# Refining a minibinder against a PIN domain protein

The target, a PIN domain protein from Planctomycetaceae: MRLFRSIATRRRANVSDVVLDASAVLAYAQGERGADLVEQHLFGAIMSAVNYSEVLKKTLERGGDMAATALLLEGARIDVVAFDTRQATVAASLYGATKDAGLSFADRACLSLAITLDAPLYTADGRLADVEAPIELVLIRKPLASSGAKRKSPKL

The starting binder, an 89-residue minibinder: EEEDTEEELEAFEEKVEEFEEALAEVMDENGASESQKETGRALIRFLRFFKKKGLKESTQIALAALEIFVEKYQNERLYELLEELYEMA

Co-folded model of the target and the binder:
Amino acid sequence: MRLFRSIATRRRANVSDVVLDASAVLAYAQGERGADLVEQHLFGAIMSAVNYSEVLKKTLERGGDMAATALLLEGARIDVVAFDTRQATVAASLYGATKDAGLSFADRACLSLAITLDAPLYTADGRLADVEAPIELVLIRKPLASSGAKRKSPKL
Amino acid sequence: EEEDTEEELEAFEEKVEEFEEALAEVMDENGASESQKETGRALIRFLRFFKKKGLKESTQIALAALEIFVEKYQNERLYELLEELYEMA
């Protein structure tokens, strides 16, 4: 992965870079459960351009300002990485591991980036966190097995 | 590149709280959607994070993002509070 040589150099400088998907970034932005864990890794995190597009799209869907969101991610020094043909090959190879979970192209793009960089991937999506992949997958909000937690609502 | 003192951080946070309250009032008066309120909360969350982490340039970027967000309201009090926050950032 020659396109990522600068990222690898940054990792050698003892920087604990993680890959964040759109759900993790949005969970932080909204103060959802797990936001504190994302905050620990937010500054200088890595993000696929595919997931970056998802964050901007969600902003527009919510009536927000895409330019303001872009500024925030710049301020957090998020390293937005282009989706290239090497990542595309890795993403395609993930079909078998991801097809039954209902994961999207954007999810496979995010996985492909994390695999390429040998970096942990942080997500709020339990289905993504359960994928069998050769990198650490961290679910930012652990399932609640005790009181106060309800199973998924049908309307969601 | 000196870190903010605890007193400076507390003063900044107090002003952020004033801004947050004023923004909530203005948004309610203008019939803002829940999604717009979520955006406002997100912007303020980033502002707090950058300030607490001592990221001066990033703090000013977050204030610029807030300025873009509130421009639709054309509200003098919000502008005054943002100006104060810029001076403290």

The site had a largely nonpolar center, formed by target Y28, A29, L71, L72, G75 and A76, with target L42 and F43 in a neighboring loop. Around it lay charged target residues, including E39, R62, D65 and R77. The binder covered this surface mainly with its second and third helices.

All structures and binding outcomes here were computed, not measured. Each design made two replacements in the parent sequence, meaning the best binder up to that point.

## 1. E1->D and Q36->L

Binder E1, in a loop, had no lasting target contact, while Q36 in helix 2 grazed target R62 and G63. The pair was predicted to stabilize the complex greatly, and this design became the parent sequence. D1 also made no lasting contact, but L36 settled against target G63. Leucine may suit the exposed backbone of a glycine, although neither replacement was tested alone.

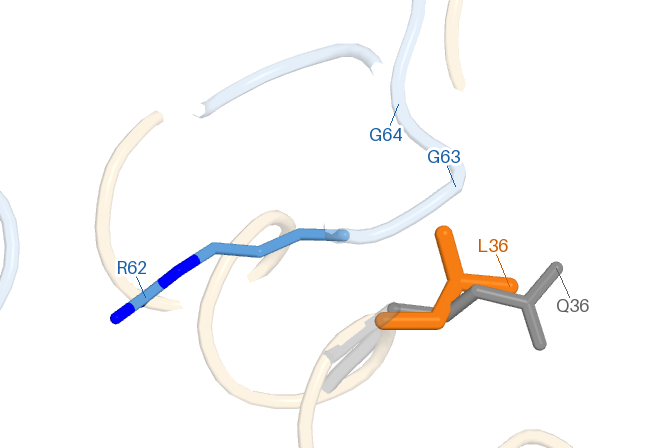
Q36->L near target R62, G63 and G64, with the old side chain gray, the new one orange and target residues blue. The close-ups each come from a single predicted structure, whose polar contacts are dashed; a bond that most other predictions lack is treated as absent in the text.

## 2. F49->Y and A65->S

Binder F49 in helix 2 lay against target E39, L42 and F43, and A65 in helix 3 against target A68, L71 and L72. The variant was modelled to bind far worse and was dropped. Y49 lost target F43, while S65 lost target L71 but hydrogen-bonded to the backbone of target A68. Each replacement added a hydroxyl, whose burial among nonpolar groups may have cost more than one bond repaid.

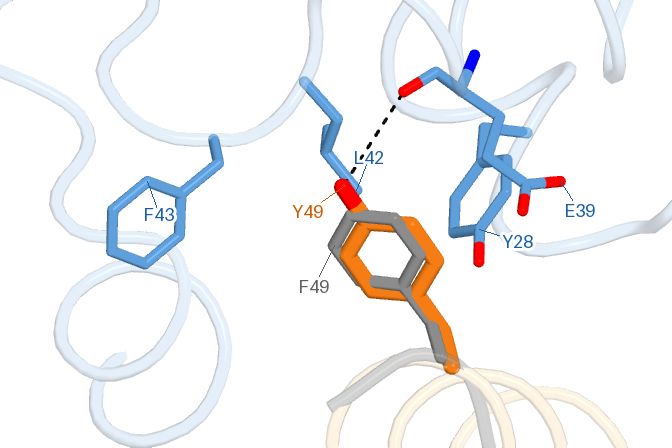
F49->Y with target Y28, E39, L42 and F43.

## 3. L36->M and F46->M

In binder helix 2, L36 touched target G63, and F46 nestled among target Y28, A29 and L72. With two methionines, predicted binding was far worse, so the parent sequence stayed. No reliable bound arrangement emerged, leaving no contacts to interpret. A flexible methionine may have been a poor substitute for the rigid ring.

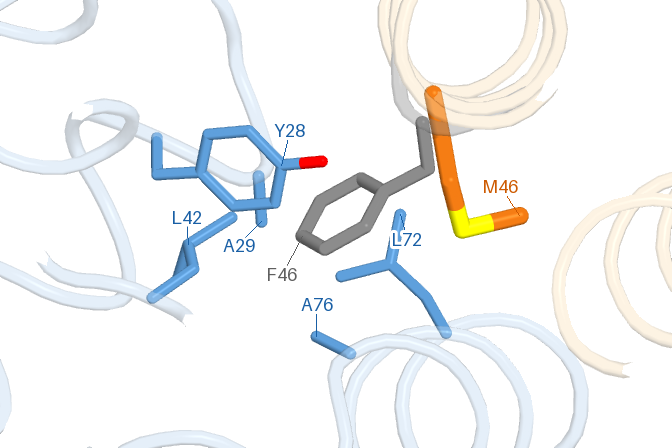
F46->M with target Y28, A29, L42, L72 and A76.

## 4. L36->I and I68->Y

Binder L36 rested on target G63, and I68 in helix 3 on target D65. The computed outcome was a much less stable complex, and the design was discarded. I36 only brushed target R62 and G63, while Y68 touched target D65 and A67. Binder S35 gained a hydrogen bond to the backbone of target R62. Isoleucine's branching near the backbone may have hindered packing, but these contacts did not explain so large a loss.

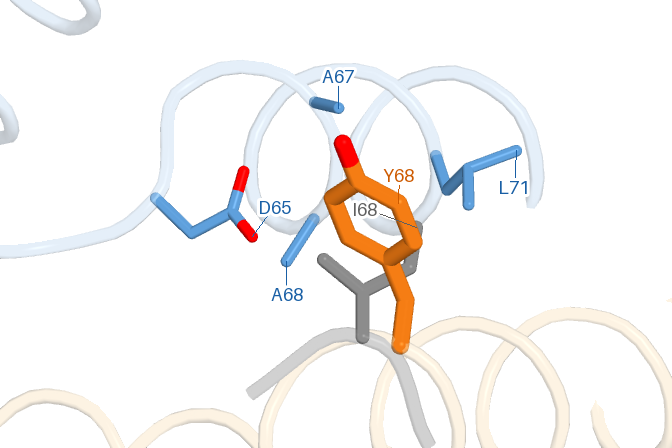
I68->Y with target D65, A67, A68 and L71.

## 5. F46->L and L55->T

Binder F46 contacted target Y28, A29 and L72, while the binder's loop residue L55 leaned on target F43. This variant was expected to bind far worse and was not kept. Its placement on the target was uncertain. Both replacements reduced nonpolar surface, which could have weakened two hydrophobic patches at once.

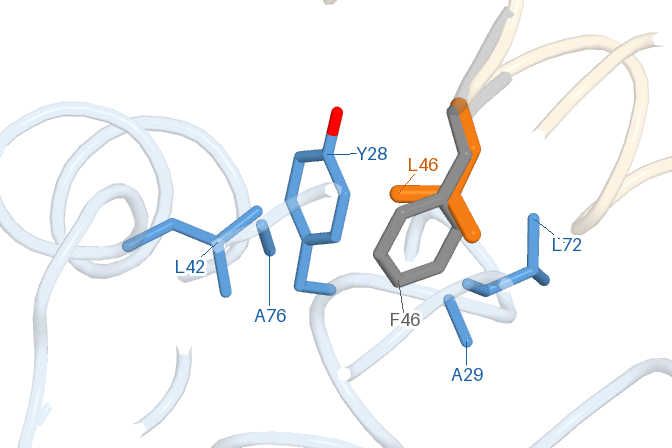
F46->L, with the variant overlaid on the parent's pose, near target Y28, A29 and L72.

## 6. L36->A and T39->M

Binder L36 covered target G63, and T39, a turn along helix 2, only skimmed target R62 and G64. Under these replacements, modelled binding was far worse, and the parent sequence stood. A36 left target G63 and just grazed target R62, whereas M39 reached target T59, G64, A68 and T69. Losing the leucine or crowding in a methionine may have outweighed the added contacts.

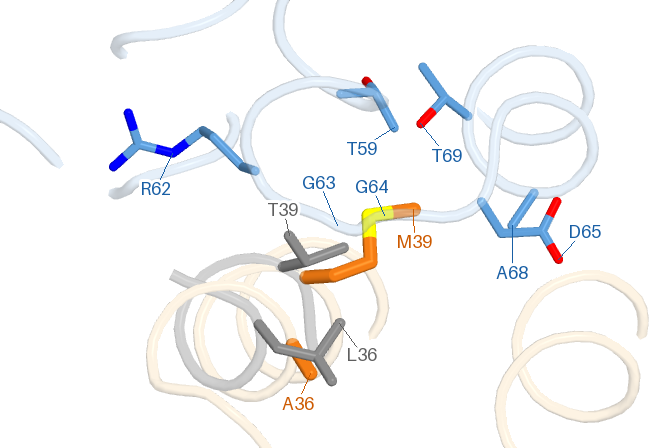
T39->M and L36->A with target T59, R62, G63, G64, A68 and T69.

## 7. A42->W and K72->N

Binder A42 in helix 2 sat against target A29, and K72 in helix 3 lightly touched target G63. The replacements were predicted to destabilize the complex and were set aside. W42 spread over target L26, A29, Q30, K58 and R62, binder L43 gained target A68, and N72 had no persistent contact. The larger footprint did not explain the loss, though tryptophan may have screened polar target groups from water.

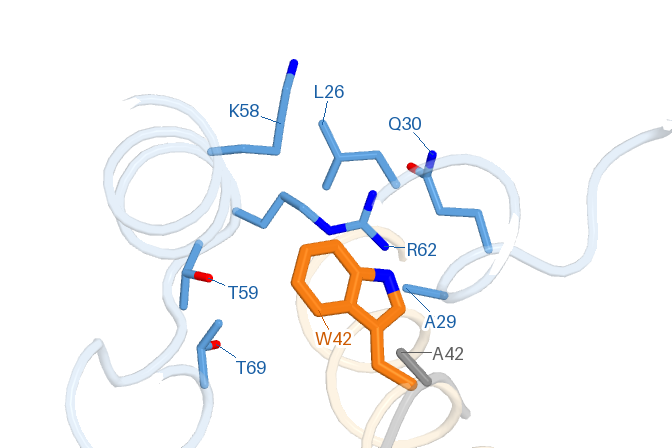
A42->W with target L26, A29, Q30, K58 and R62.

## 8. I61->K and A64->Q

In binder helix 3, I61 packed against target L71 and G75, while A64 scarcely reached target L71. The variant's interface was computed to bind better, making it the new parent sequence. K61 formed a salt bridge with target E74, and Q64 remained marginal. Binder I68 gained target A67, while binder F49 lost target F43. Charge pairing beside the nonpolar patch was a plausible cause, but its effect was not separated from that of Q64.

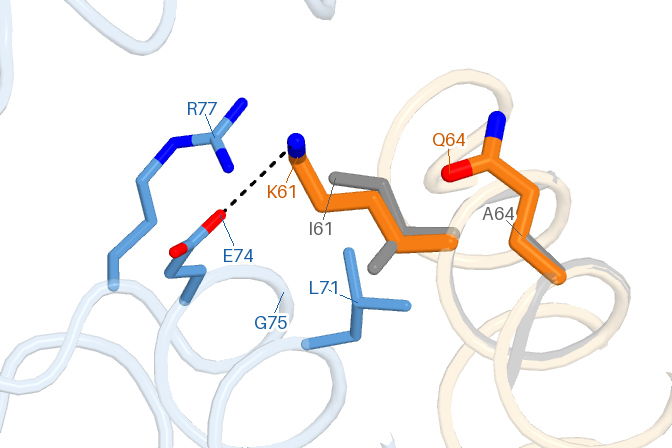
I61->K and A64->Q, with the old binder overlaid on the new pose, near target L71, E74, G75 and R77.

## 9. S58->Y and I68->F

Binder S58 in helix 3 hydrogen-bonded to the backbone of target G75, and I68 touched target D65, A67 and A68. With both rings introduced, predicted binding was far worse, and neither was retained. Y58 traded the backbone bond for one to target E74, and F68 made no stable contact. The binder shifted, engaging target Q30 but losing packing against target G63 and A76. The larger side chains probably did not fit the original arrangement.

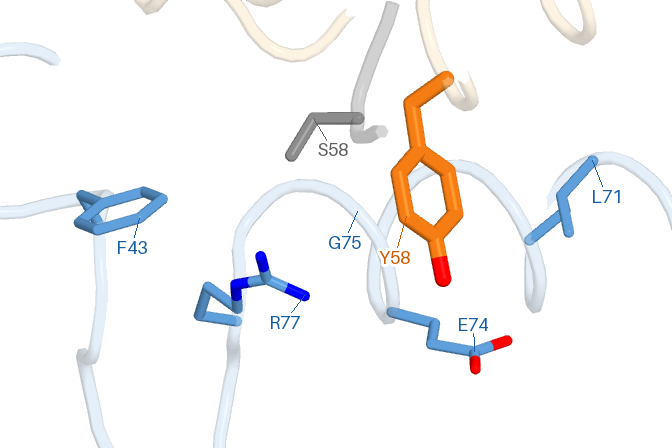
S58->Y with target L71, E74 and G75.

## 10. L43->I and F49->L

In binder helix 2, L43 touched target L72, and F49 touched target E39 and L42. The modelled outcome was a more stable complex, and both replacements entered the parent sequence. I43 kept target L72, L49 contacted target Y28, E39 and F43, and binder F50 also gained target F43. Together, these conservative changes may have let the nonpolar surfaces mesh more closely.

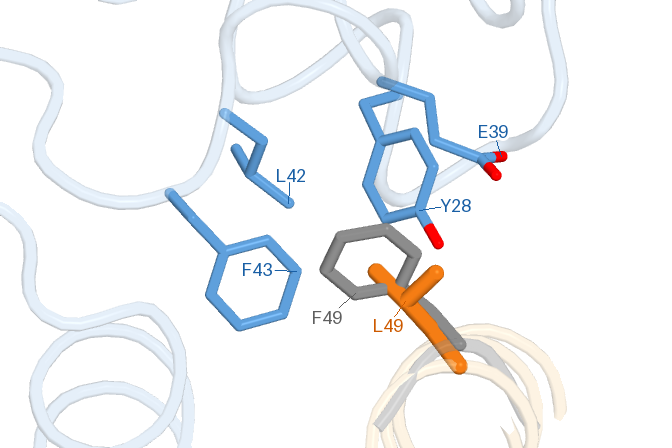
F49->L with target Y28, E39, L42 and F43.

## 11. L36->N and F46->I

Binder L36 lay on target G63, and F46 spanned target Y28, A29 and L72. The variant was predicted to bind far worse and was dropped. N36 hardly reached target G63, and I46 lost target A29. Binder E38 lost its salt bridge to target R62, and binder R45 its packing against target Y28 and A29, suggesting that helix 2 had loosened its hold.

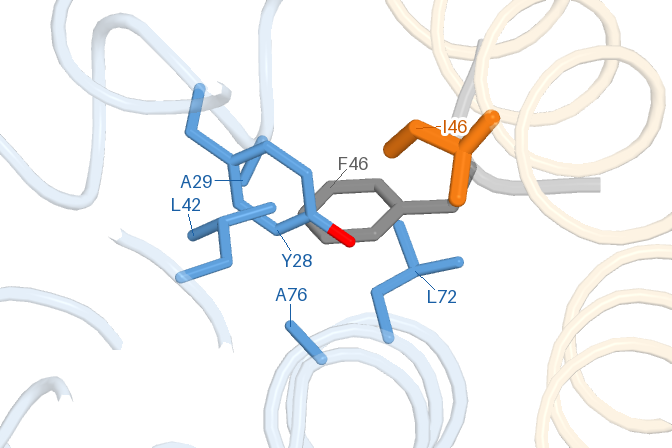
F46->I with target Y28, A29 and L72.

## 12. S35->A and L49->F

Binder S35 in helix 2 touched target R62, and L49 touched target Y28, E39 and F43. Under this pair, computed binding was essentially unaffected, so the parent sequence remained. A35 kept target R62, and F49 exchanged target Y28 for L42. Binder F46 gained target L42 and binder E57 formed a salt bridge with target R77, but binder F50 lost target F43. These changes may have cancelled out, and the tie cautioned against crediting L49 alone for design 10.

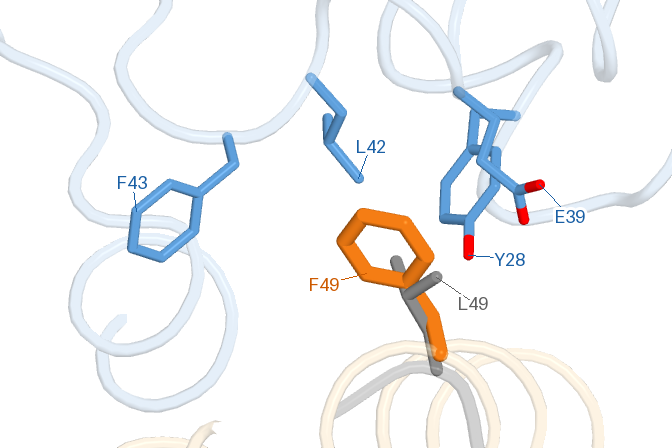
L49->F with target Y28, E39, L42 and F43.

## 13. F46->Y and L55->F

Binder F46 sat among target Y28, A29 and L72, and L55 met target F43. The pair was expected to destabilize the complex severely and was rejected. Y46 left target A29 and hydrogen-bonded to target E39, while F55 kept target F43. The binder moved, losing its packing against target G63, its salt bridge to target R62 and the bond from binder R45 to the backbone of target Y28. Accommodating the hydroxyl may have pulled helix 2 out of place.

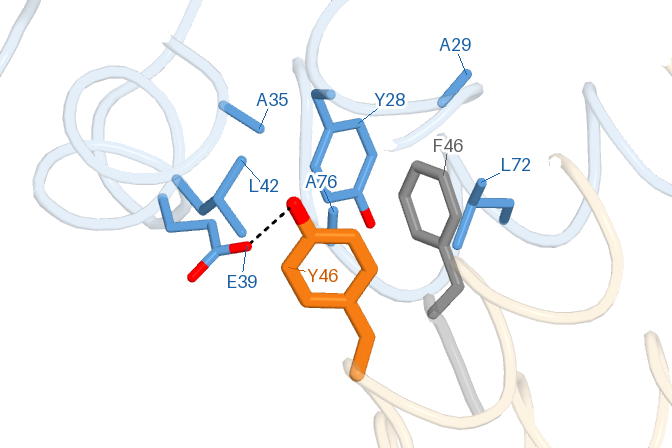
F46->Y with target Y28, A29, E39, L42 and L72.

## 14. L55->W and A65->W

Binder L55 rested against target F43, and A65 against target A68, L71 and L72. The double tryptophan variant was modelled to bind far worse and was not carried forward. It gave no dependable bound structure. One possible reason was that tryptophan could not fit where alanine had lain close to the target helix.

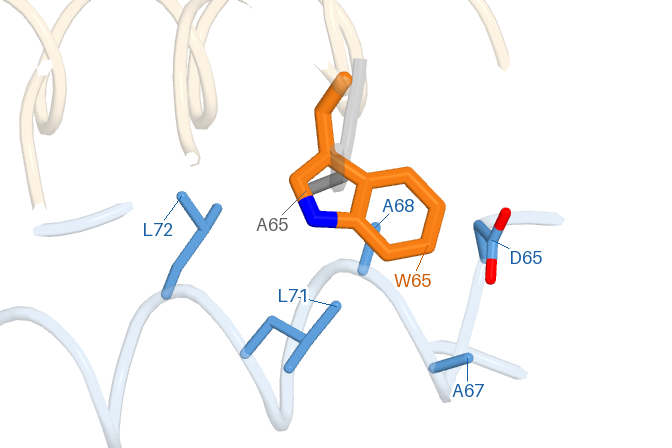
A65->W with target A68, L71 and L72.

## 15. F46->I and L55->F

Binder F46 again started against target Y28, A29 and L72, and L55 against target F43. Under these replacements, predicted binding was worse, and the parent sequence held. F55 added target R77 and binder R45 formed a salt bridge with target E39, but I46 lacked target A29. The binder also lost packing against target R62 and G63 and its salt bridge to R62. The resemblance to design 11 suggested that the F46 ring helped seat helix 2.

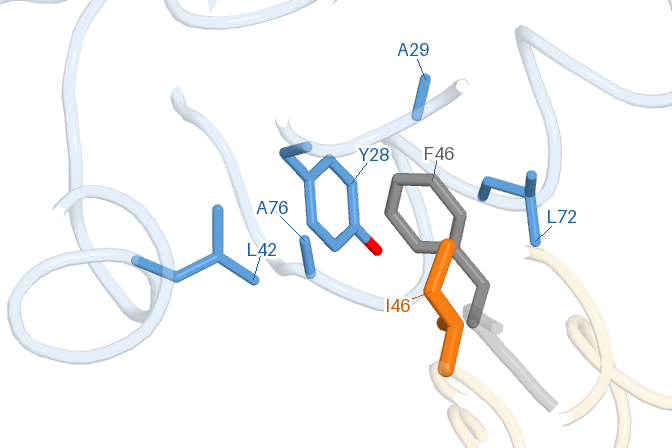
F46->I with target Y28, A29, L42, L72 and A76.

## The best design and what this target wants

Design 10 was best overall, with predicted binding far better than at the start. It carried E1->D, Q36->L, L43->I, F49->L, I61->K and A64->Q.

Its sequence: DEEDTEEELEAFEEKVEEFEEALAEVMDENGASESLKETGRAIIRFLRLFKKKGLKESTQKALQALEIFVEKYQNERLYELLEELYEMA

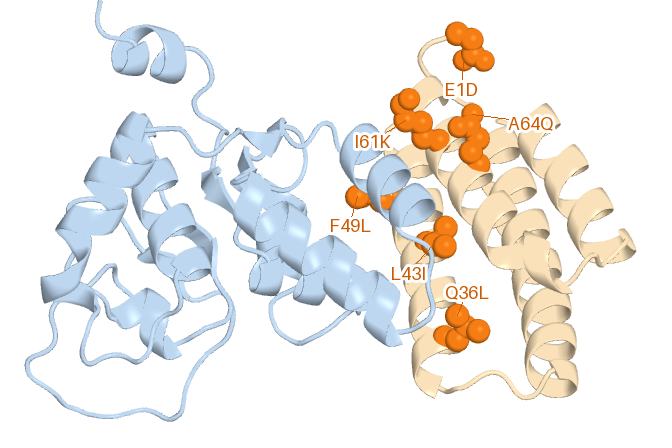
The final complex, with the target pale blue, the binder pale orange and side chains that differ from the start as orange spheres.

The predictions favored a closely fitted hydrophobic center. Binder F46 lay against target Y28, A29 and L72, with binder I43 and the small A65 also meeting target L72. Binder L49, F50 and L55 gathered around target F43, although phenylalanine also appeared acceptable at 49. Leucine at binder position 36 covered target G63, and isoleucine at 68 covered target D65, A67 and A68.

Around this center, the favored design paired binder E38 with target R62 and binder K61 with target E74. Binder R45 and S58 hydrogen-bonded to the target backbone at Y28 and G75, respectively.

The predictions disfavored every design that replaced binder L36, F46 or L55, as well as those with aromatic bulk at binder positions 42, 58, 65 or 68, or added hydroxyls at 49 and 65. Because replacements came in pairs, these preferences remain inferences for any single position. Overall, the predictions favored modest reshaping and complementary charge at the rim, and new contacts did not pay when they came with a shift of the whole binder.